The surface this binder covers is a helical patch on a stress-response A/B barrel domain-containing protein. It offers a mix of nonpolar and aromatic side chains, along with lysines and a few other polar groups, and our binder is a nanobody. Everything we say about structure and binding comes from a prediction model, and none of it has been measured at the bench.

Here is the target: MVKHILFVKMKDNSIEQCEKVKALFLSMKEQIPFLREVQVGIDYLHSQRSYDVVLELVVDDRQALEDYQKNTYHVEKVKPYIHAVRSGSATVDYEY

And here is the starting nanobody: EVQLVESGGGLVQTGGSLRLSCTASGSISSFNLMGWYRQVPGTQYELVAGIIDNGSTYYEDSVKGRFTISRDNAKNTLYLQMNSLKPEDTGMYYCAGFNFTTGRSSWGQGTQVTVSS

We number residues sequentially along each chain, without an antibody scheme. In the binder's CDR2 loop, I52, S56 and Y58 cover the target's P80, Y81, H83 and A84, while D53 and N54 make polar contacts with the target's K20, Y81 and Q17. From CDR1 and CDR3, L33 and F98 lean on target K77, and F100 lies against target L24 and Y81. The framework joins in too, with Y37 on target E76 and L47 on target P80.

Each mutant is built from, and compared with, the best design so far, which we call the parent.

## Mutant 1: I52M/T57M

Let's talk about I52M/T57M. It is predicted to hurt binding badly. In the parent's CDR2, I52 rests on target Y81 and A84, while T57 only grazes A84. With two long, flexible methionines there, the model cannot place the binder reliably. We can't tell which replacement is responsible, and we keep neither.

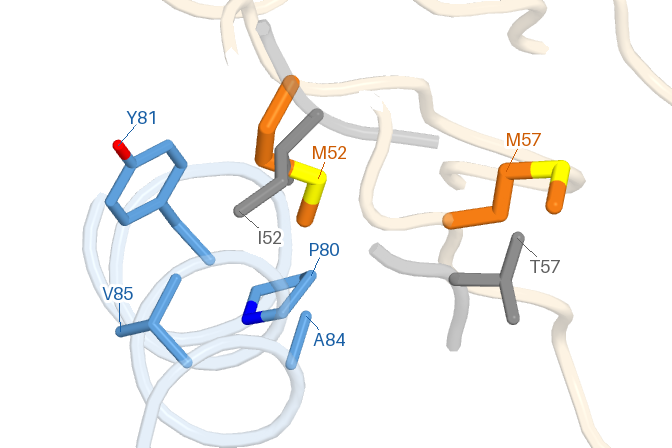
I52M/T57M is shown near target P80, Y81, A84 and V85, with old side chains in gray, new ones in orange and target residues in blue. Each close-up shows one of several predicted models, with close polar atoms joined by dashes; the text goes by what most predictions agree on, which may be fewer bonds.

## Mutant 2: L33G/G103D

With L33G/G103D in place, the binder is expected to fall far short of the parent. Binder L33 normally leans on target K77, and G103, in CDR3, just brushes target Q31. The mutant has no dependable binding arrangement. Losing the leucine side chain could explain that, but so could putting a charge where glycine was.

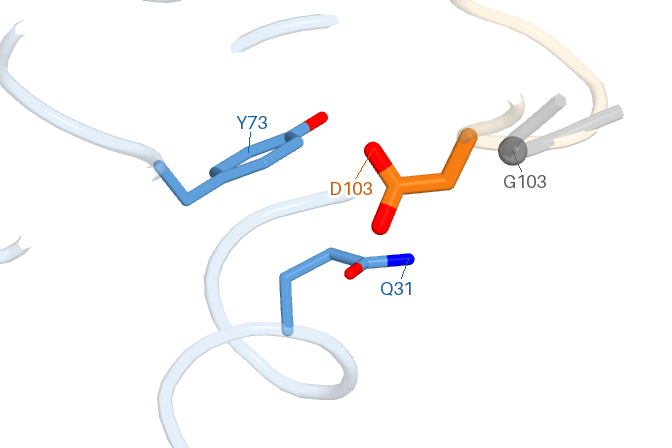
G103D appears beside target Q31 and Y73, with the mutant laid onto the parent's pose.

## Mutant 3: I52V

Our note on I52V is that it improves predicted binding. Valine sits against target Y81 and A84, just as isoleucine does, so the contacts alone don't explain the gain. Perhaps a branched, nonpolar side chain fits more comfortably here when it is one carbon smaller. This mutant becomes the parent.

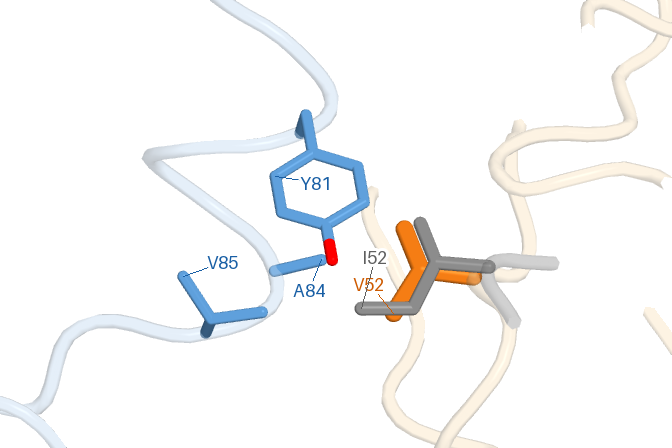
I52V is shown with target Y81, A84 and V85.

## Mutant 4: V52N

Once V52N is introduced, the nanobody becomes a far weaker binder in the model. Valine's contact with target Y81 and A84 gives way to a complex too uncertain to read. Asparagine is similar in size, so the likely trouble is a polar amide facing an aromatic ring and a methyl group. Valine stays.

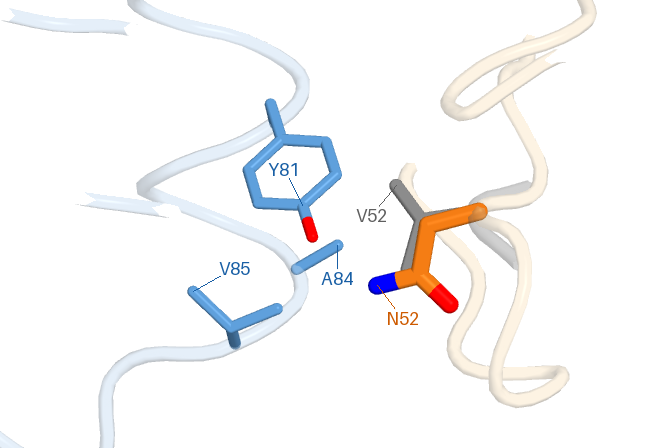
V52N is shown with target Y81, A84 and V85.

## Mutant 5: L33Y

When L33Y is applied, the predicted hold on the target weakens. In this parent, CDR1's L33 touches both K77 and P80 of the target, whereas tyrosine keeps only P80. Lysine has a hydrocarbon stem beneath its charged tip, and leucine may fit against it better than a broad ring does.

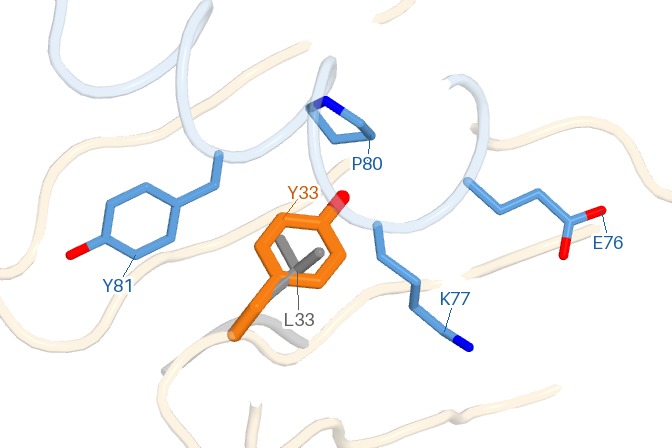
L33Y is drawn among target E76, K77, P80 and Y81.

## Mutant 6: L33Q

With L33Q, the prediction is that the nanobody may well bind less avidly. Where leucine rests on target K77 and P80, glutamine only skims them and their neighbors. The effect reaches CDR2 as well: binder N54 loses its hydrogen bond to target Q17, and binder Y58 comes away from target H83. That suggests the leucine helps seat the whole binder, and we keep it.

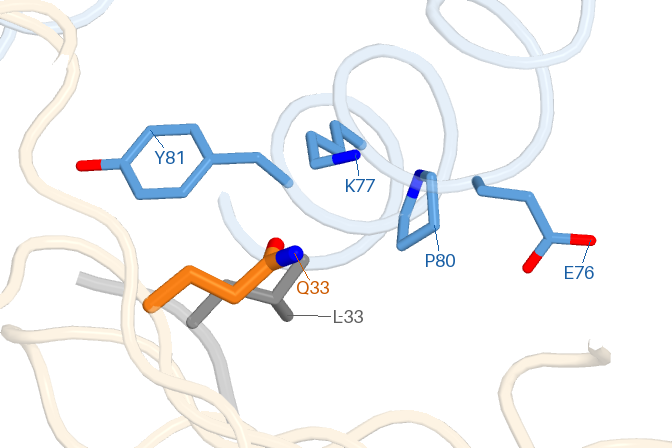
L33Q is drawn among target E76, K77, P80 and Y81.

## Mutant 7: L33F/S56A

Let's turn to L33F/S56A. It hurts computed binding. Phenylalanine contacts target P80 and Y81 instead of K77 and P80, while alanine keeps serine's contact with target A84. Meanwhile, binder V52 slips off A84, and binder D53 loses its hydrogen bond to Y81. The new ring might be crowding that tyrosine, though we can't separate the two replacements.

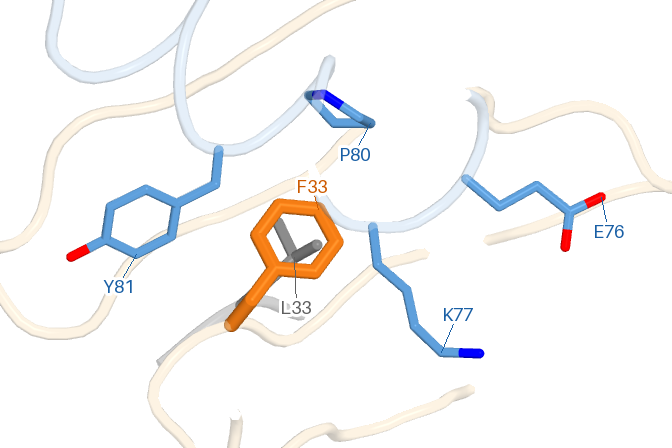
L33F is shown beside target E76, K77, P80 and Y81.

## Mutant 8: S56V

With S56V in place, the binder is predicted to underperform the parent. Serine and valine both lie against target A84, but the mutant loses the hydrogen bond from binder N54 to target Q17 and the contact between binder Y58 and target H83. A bulkier residue here may nudge its CDR2 neighbors out of position.

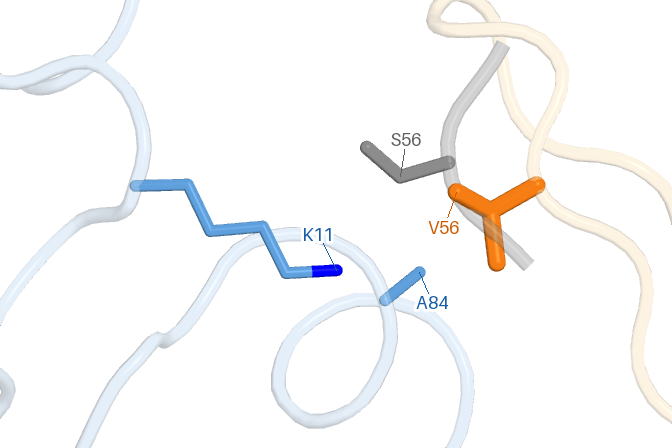
S56V appears with target K11 and A84.

## Mutant 9: S56W/F100W

For S56W/F100W, the model's verdict is poorer binding. Binder W56 spreads beyond target A84 to K11, D12 and V85, and W100 in CDR3 retains phenylalanine's partners, target L24 and Y81. These contacts don't account for the loss, but they do show that touching more of the target need not make a better design.

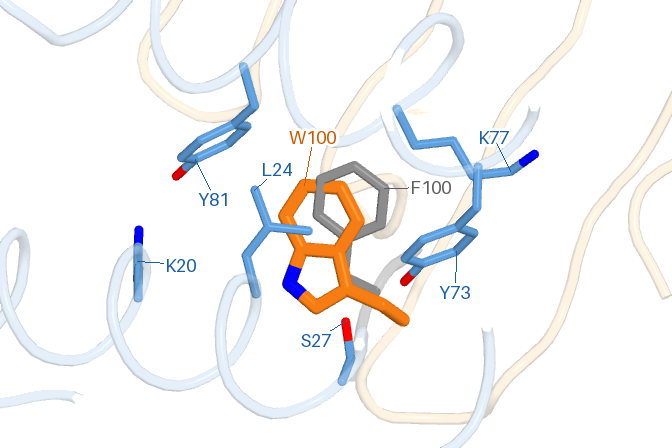
F100W is drawn with target K20, L24, S27, Y73, K77 and Y81.

## Mutant 10: D53S

Once D53S is introduced, we have a much weaker predicted binder. The parent's D53, in CDR2, forms a salt bridge with target K20 and a hydrogen bond with target Y81. With serine, no convincing complex emerges. Serine is shorter and uncharged, so the binder has probably lost a polar anchor. The parent still carries I52V alone.

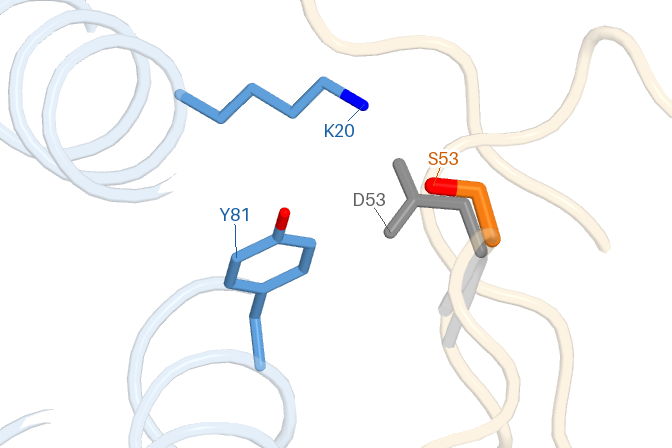
D53S is shown with target K20 and Y81.

## Mutant 11: T57L

When T57L is applied, binding should strengthen, according to the model. This CDR2 position makes only glancing contact with target A84, both before and after, so there is no new contact to credit. Leucine might influence how the loop sits, but that is a guess. We carry T57L forward alongside I52V.

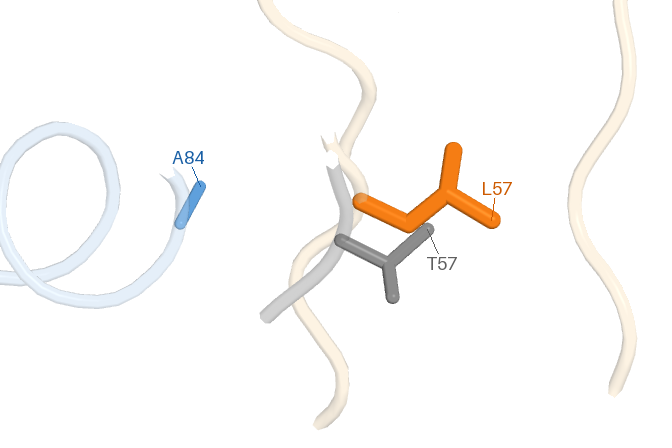
T57L appears next to target A84.

## Mutant 12: L33F/Y58G

With L33F/Y58G, the nanobody is expected to bind far less avidly. In this parent, L33 only brushes target E76, K77 and Y81, and phenylalanine settles onto P80 and Y81. Glycine, however, gives up the contacts that Y58 makes with target P80 and H83. Elsewhere, binder F98 gains target Y73, while binder D53 stops packing against Y81. The missing tyrosine ring is a plausible cause, although this pair doesn't isolate it.

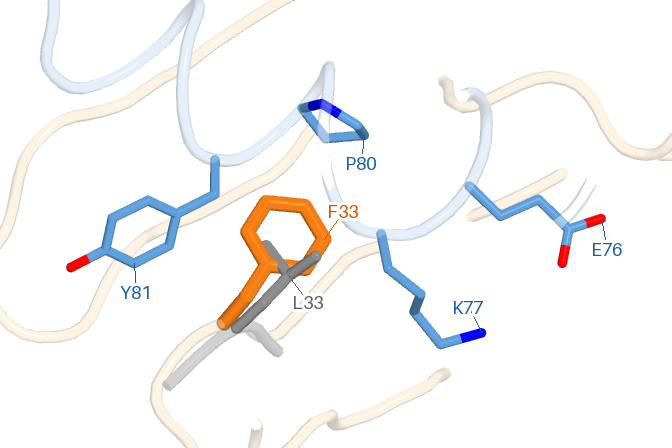
L33F is drawn with target E76, K77, P80 and Y81.

## Mutant 13: D53N/Y58S

Now let's talk about D53N/Y58S. It sharply reduces predicted binding. Asparagine lacks the charge that pairs D53 with target K20, and serine lacks the ring that Y58 lays on target P80 and H83. The model finds no trustworthy placement for this mutant, and either loss could be behind that.

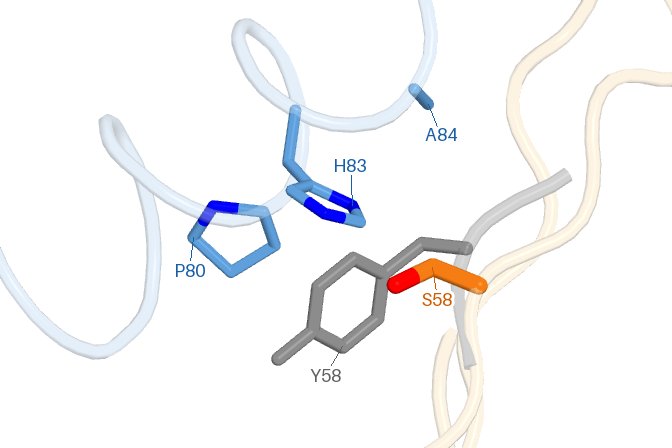
Y58S is shown near target P80, H83 and A84.

## Mutant 14: D53A/F98Y

With D53A/F98Y in place, the binder trails the parent by a wide computed margin. Alanine can make neither of aspartate's polar links to target K20 and Y81, and tyrosine adds a hydroxyl to the CDR3 ring that rests on target K77. The new contacts are too uncertain to describe. D53S makes us suspect the lost aspartate, but F98Y may contribute.

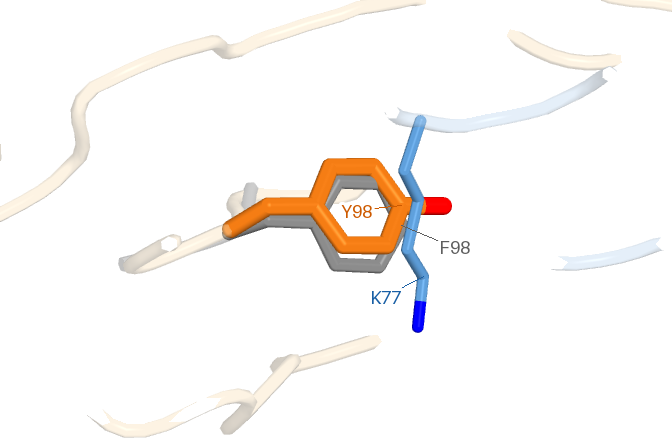
F98Y appears beside target K77.

## Mutant 15: V52F/Y58M

The note on V52F/Y58M reads: much worse predicted binding. A large ring replaces the valine on target Y81 and A84, and a flexible chain replaces the ring on target P80 and H83. The binder no longer settles into a clear position. Both newcomers are hydrophobic, which suggests that shape matters here too.

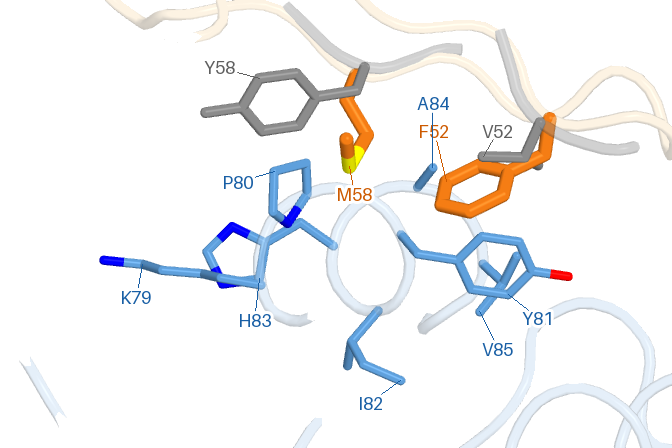
V52F/Y58M is laid onto the parent's pose, beside target residues K79 through V85.

## Mutant 16: V52F

Once V52F is introduced alone, the nanobody is modelled as a far weaker binder. Even with Y58 intact, replacing the valine that meets target Y81 and A84 leaves no reliable complex. So V52F is enough to do the damage, probably because the space is too tight for a ring.

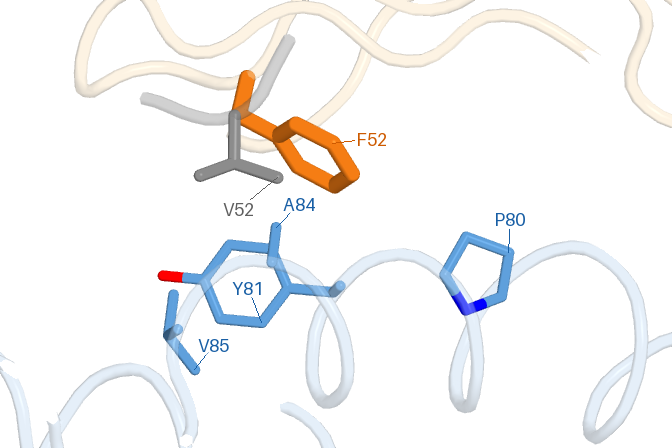
V52F is shown with target P80, Y81, A84 and V85.

## Mutant 17: F100L/S105T

When F100L/S105T is applied, the grip on the target is expected to tighten. In CDR3, F100 touches target L24, K77 and Y81, whereas leucine lies on A23 and L24. Binder S105 has no consistent partner, but threonine reaches target K77, and binder F98 picks up target Y73. The loop seems to redistribute its contacts to advantage. We can't credit either replacement alone, and both join the parent.

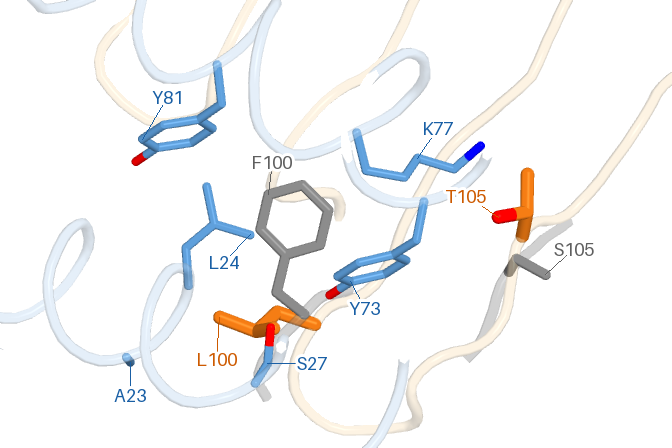
F100L/S105T is drawn with target A23, L24, S27, Y73, K77 and Y81.

## Mutant 18: D53E

With D53E, the model says the nanobody may well bind much as before. Glutamate preserves aspartate's packing, its salt bridge to target K20 and its hydrogen bond to target Y81. Next door, binder V52 trades target A84 for V85. The carboxylate appears to matter more than the exact chain length. With no clear gain, the parent keeps aspartate.

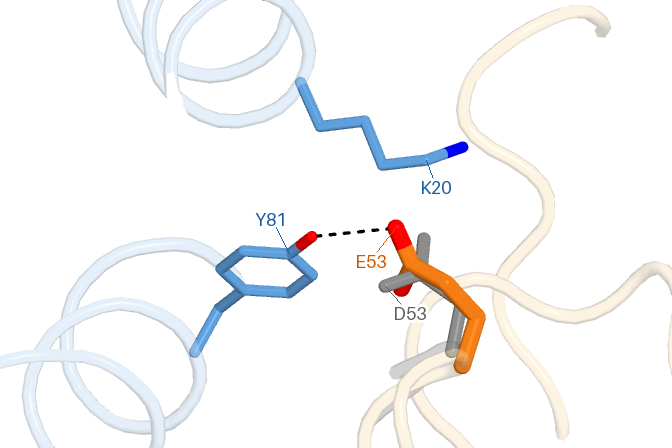
D53E is shown with target K20 and Y81.

## Mutant 19: L100N

Let's talk about L100N. It costs a great deal of predicted binding. Leucine nestles against target A23 and L24, while asparagine hardly reaches L24. The two side chains branch in a similar way, so the likely lesson is that this nonpolar spot needs a nonpolar partner. Leucine stays.

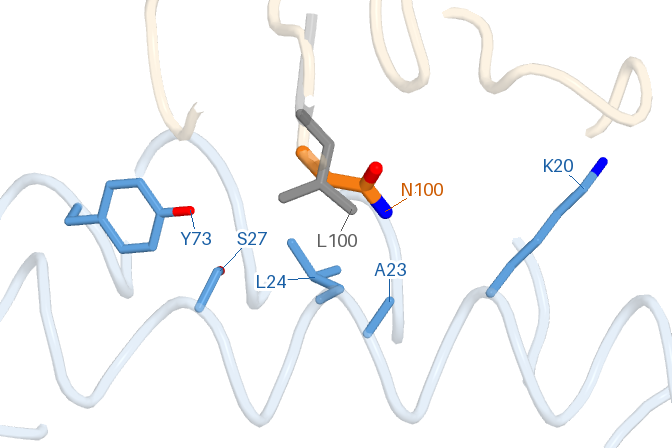
L100N appears with target K20, A23, L24, S27 and Y73.

## What this target wants

The best design carries I52V/T57L/F100L/S105T. It is predicted to bind far better than the starting nanobody, with moderate confidence in the modelled interface.

Here is its sequence: EVQLVESGGGLVQTGGSLRLSCTASGSISSFNLMGWYRQVPGTQYELVAGIVDNGSLYYEDSVKGRFTISRDNAKNTLYLQMNSLKPEDTGMYYCAGFNLTTGRTSWGQGTQVTVSS

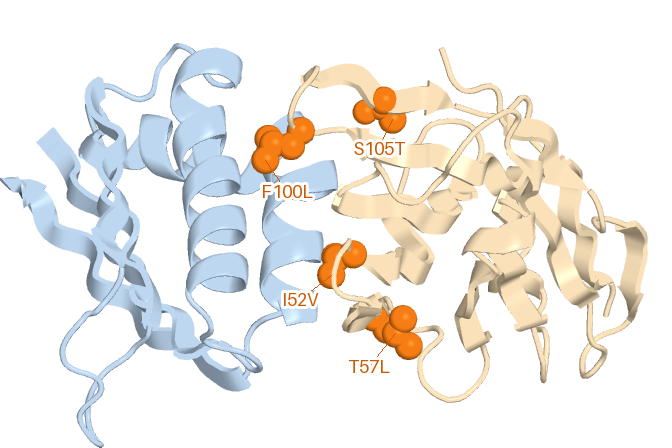
The whole final complex shows the target in pale blue and the binder in pale orange, with side chains that differ from the start as orange spheres.

So what do the predictions favor? In the binder's CDR2, they favor a small, branched, nonpolar residue at 52, against target Y81 and A84, with valine the best of those tried. At 53 they favor a carboxylate, either aspartate or glutamate, to engage target K20 and Y81. Serine is preferred at 56, and leucine helps at 57 for reasons the contacts don't reveal. Binder Y58 looks worth keeping on target P80 and H83, although it is only ever replaced together with another residue.

Around target K77, the favored arrangement uses binder L33, F98 and T105, with binder L100 covering target A23 and L24. Remember that the gain from L100 and T105 belongs to the pair. Binder Y37, L47 and N54 complete the interface at target E76, P80 and Q17, but no mutant tests them.

The predictions warn against polar amides at binder positions 33, 52 and 100, against rings at 33 and 52, against added bulk at 56, and against removing the charge at 53. On this helical patch, they favor modestly sized nonpolar side chains that fit, together with one well-placed acid.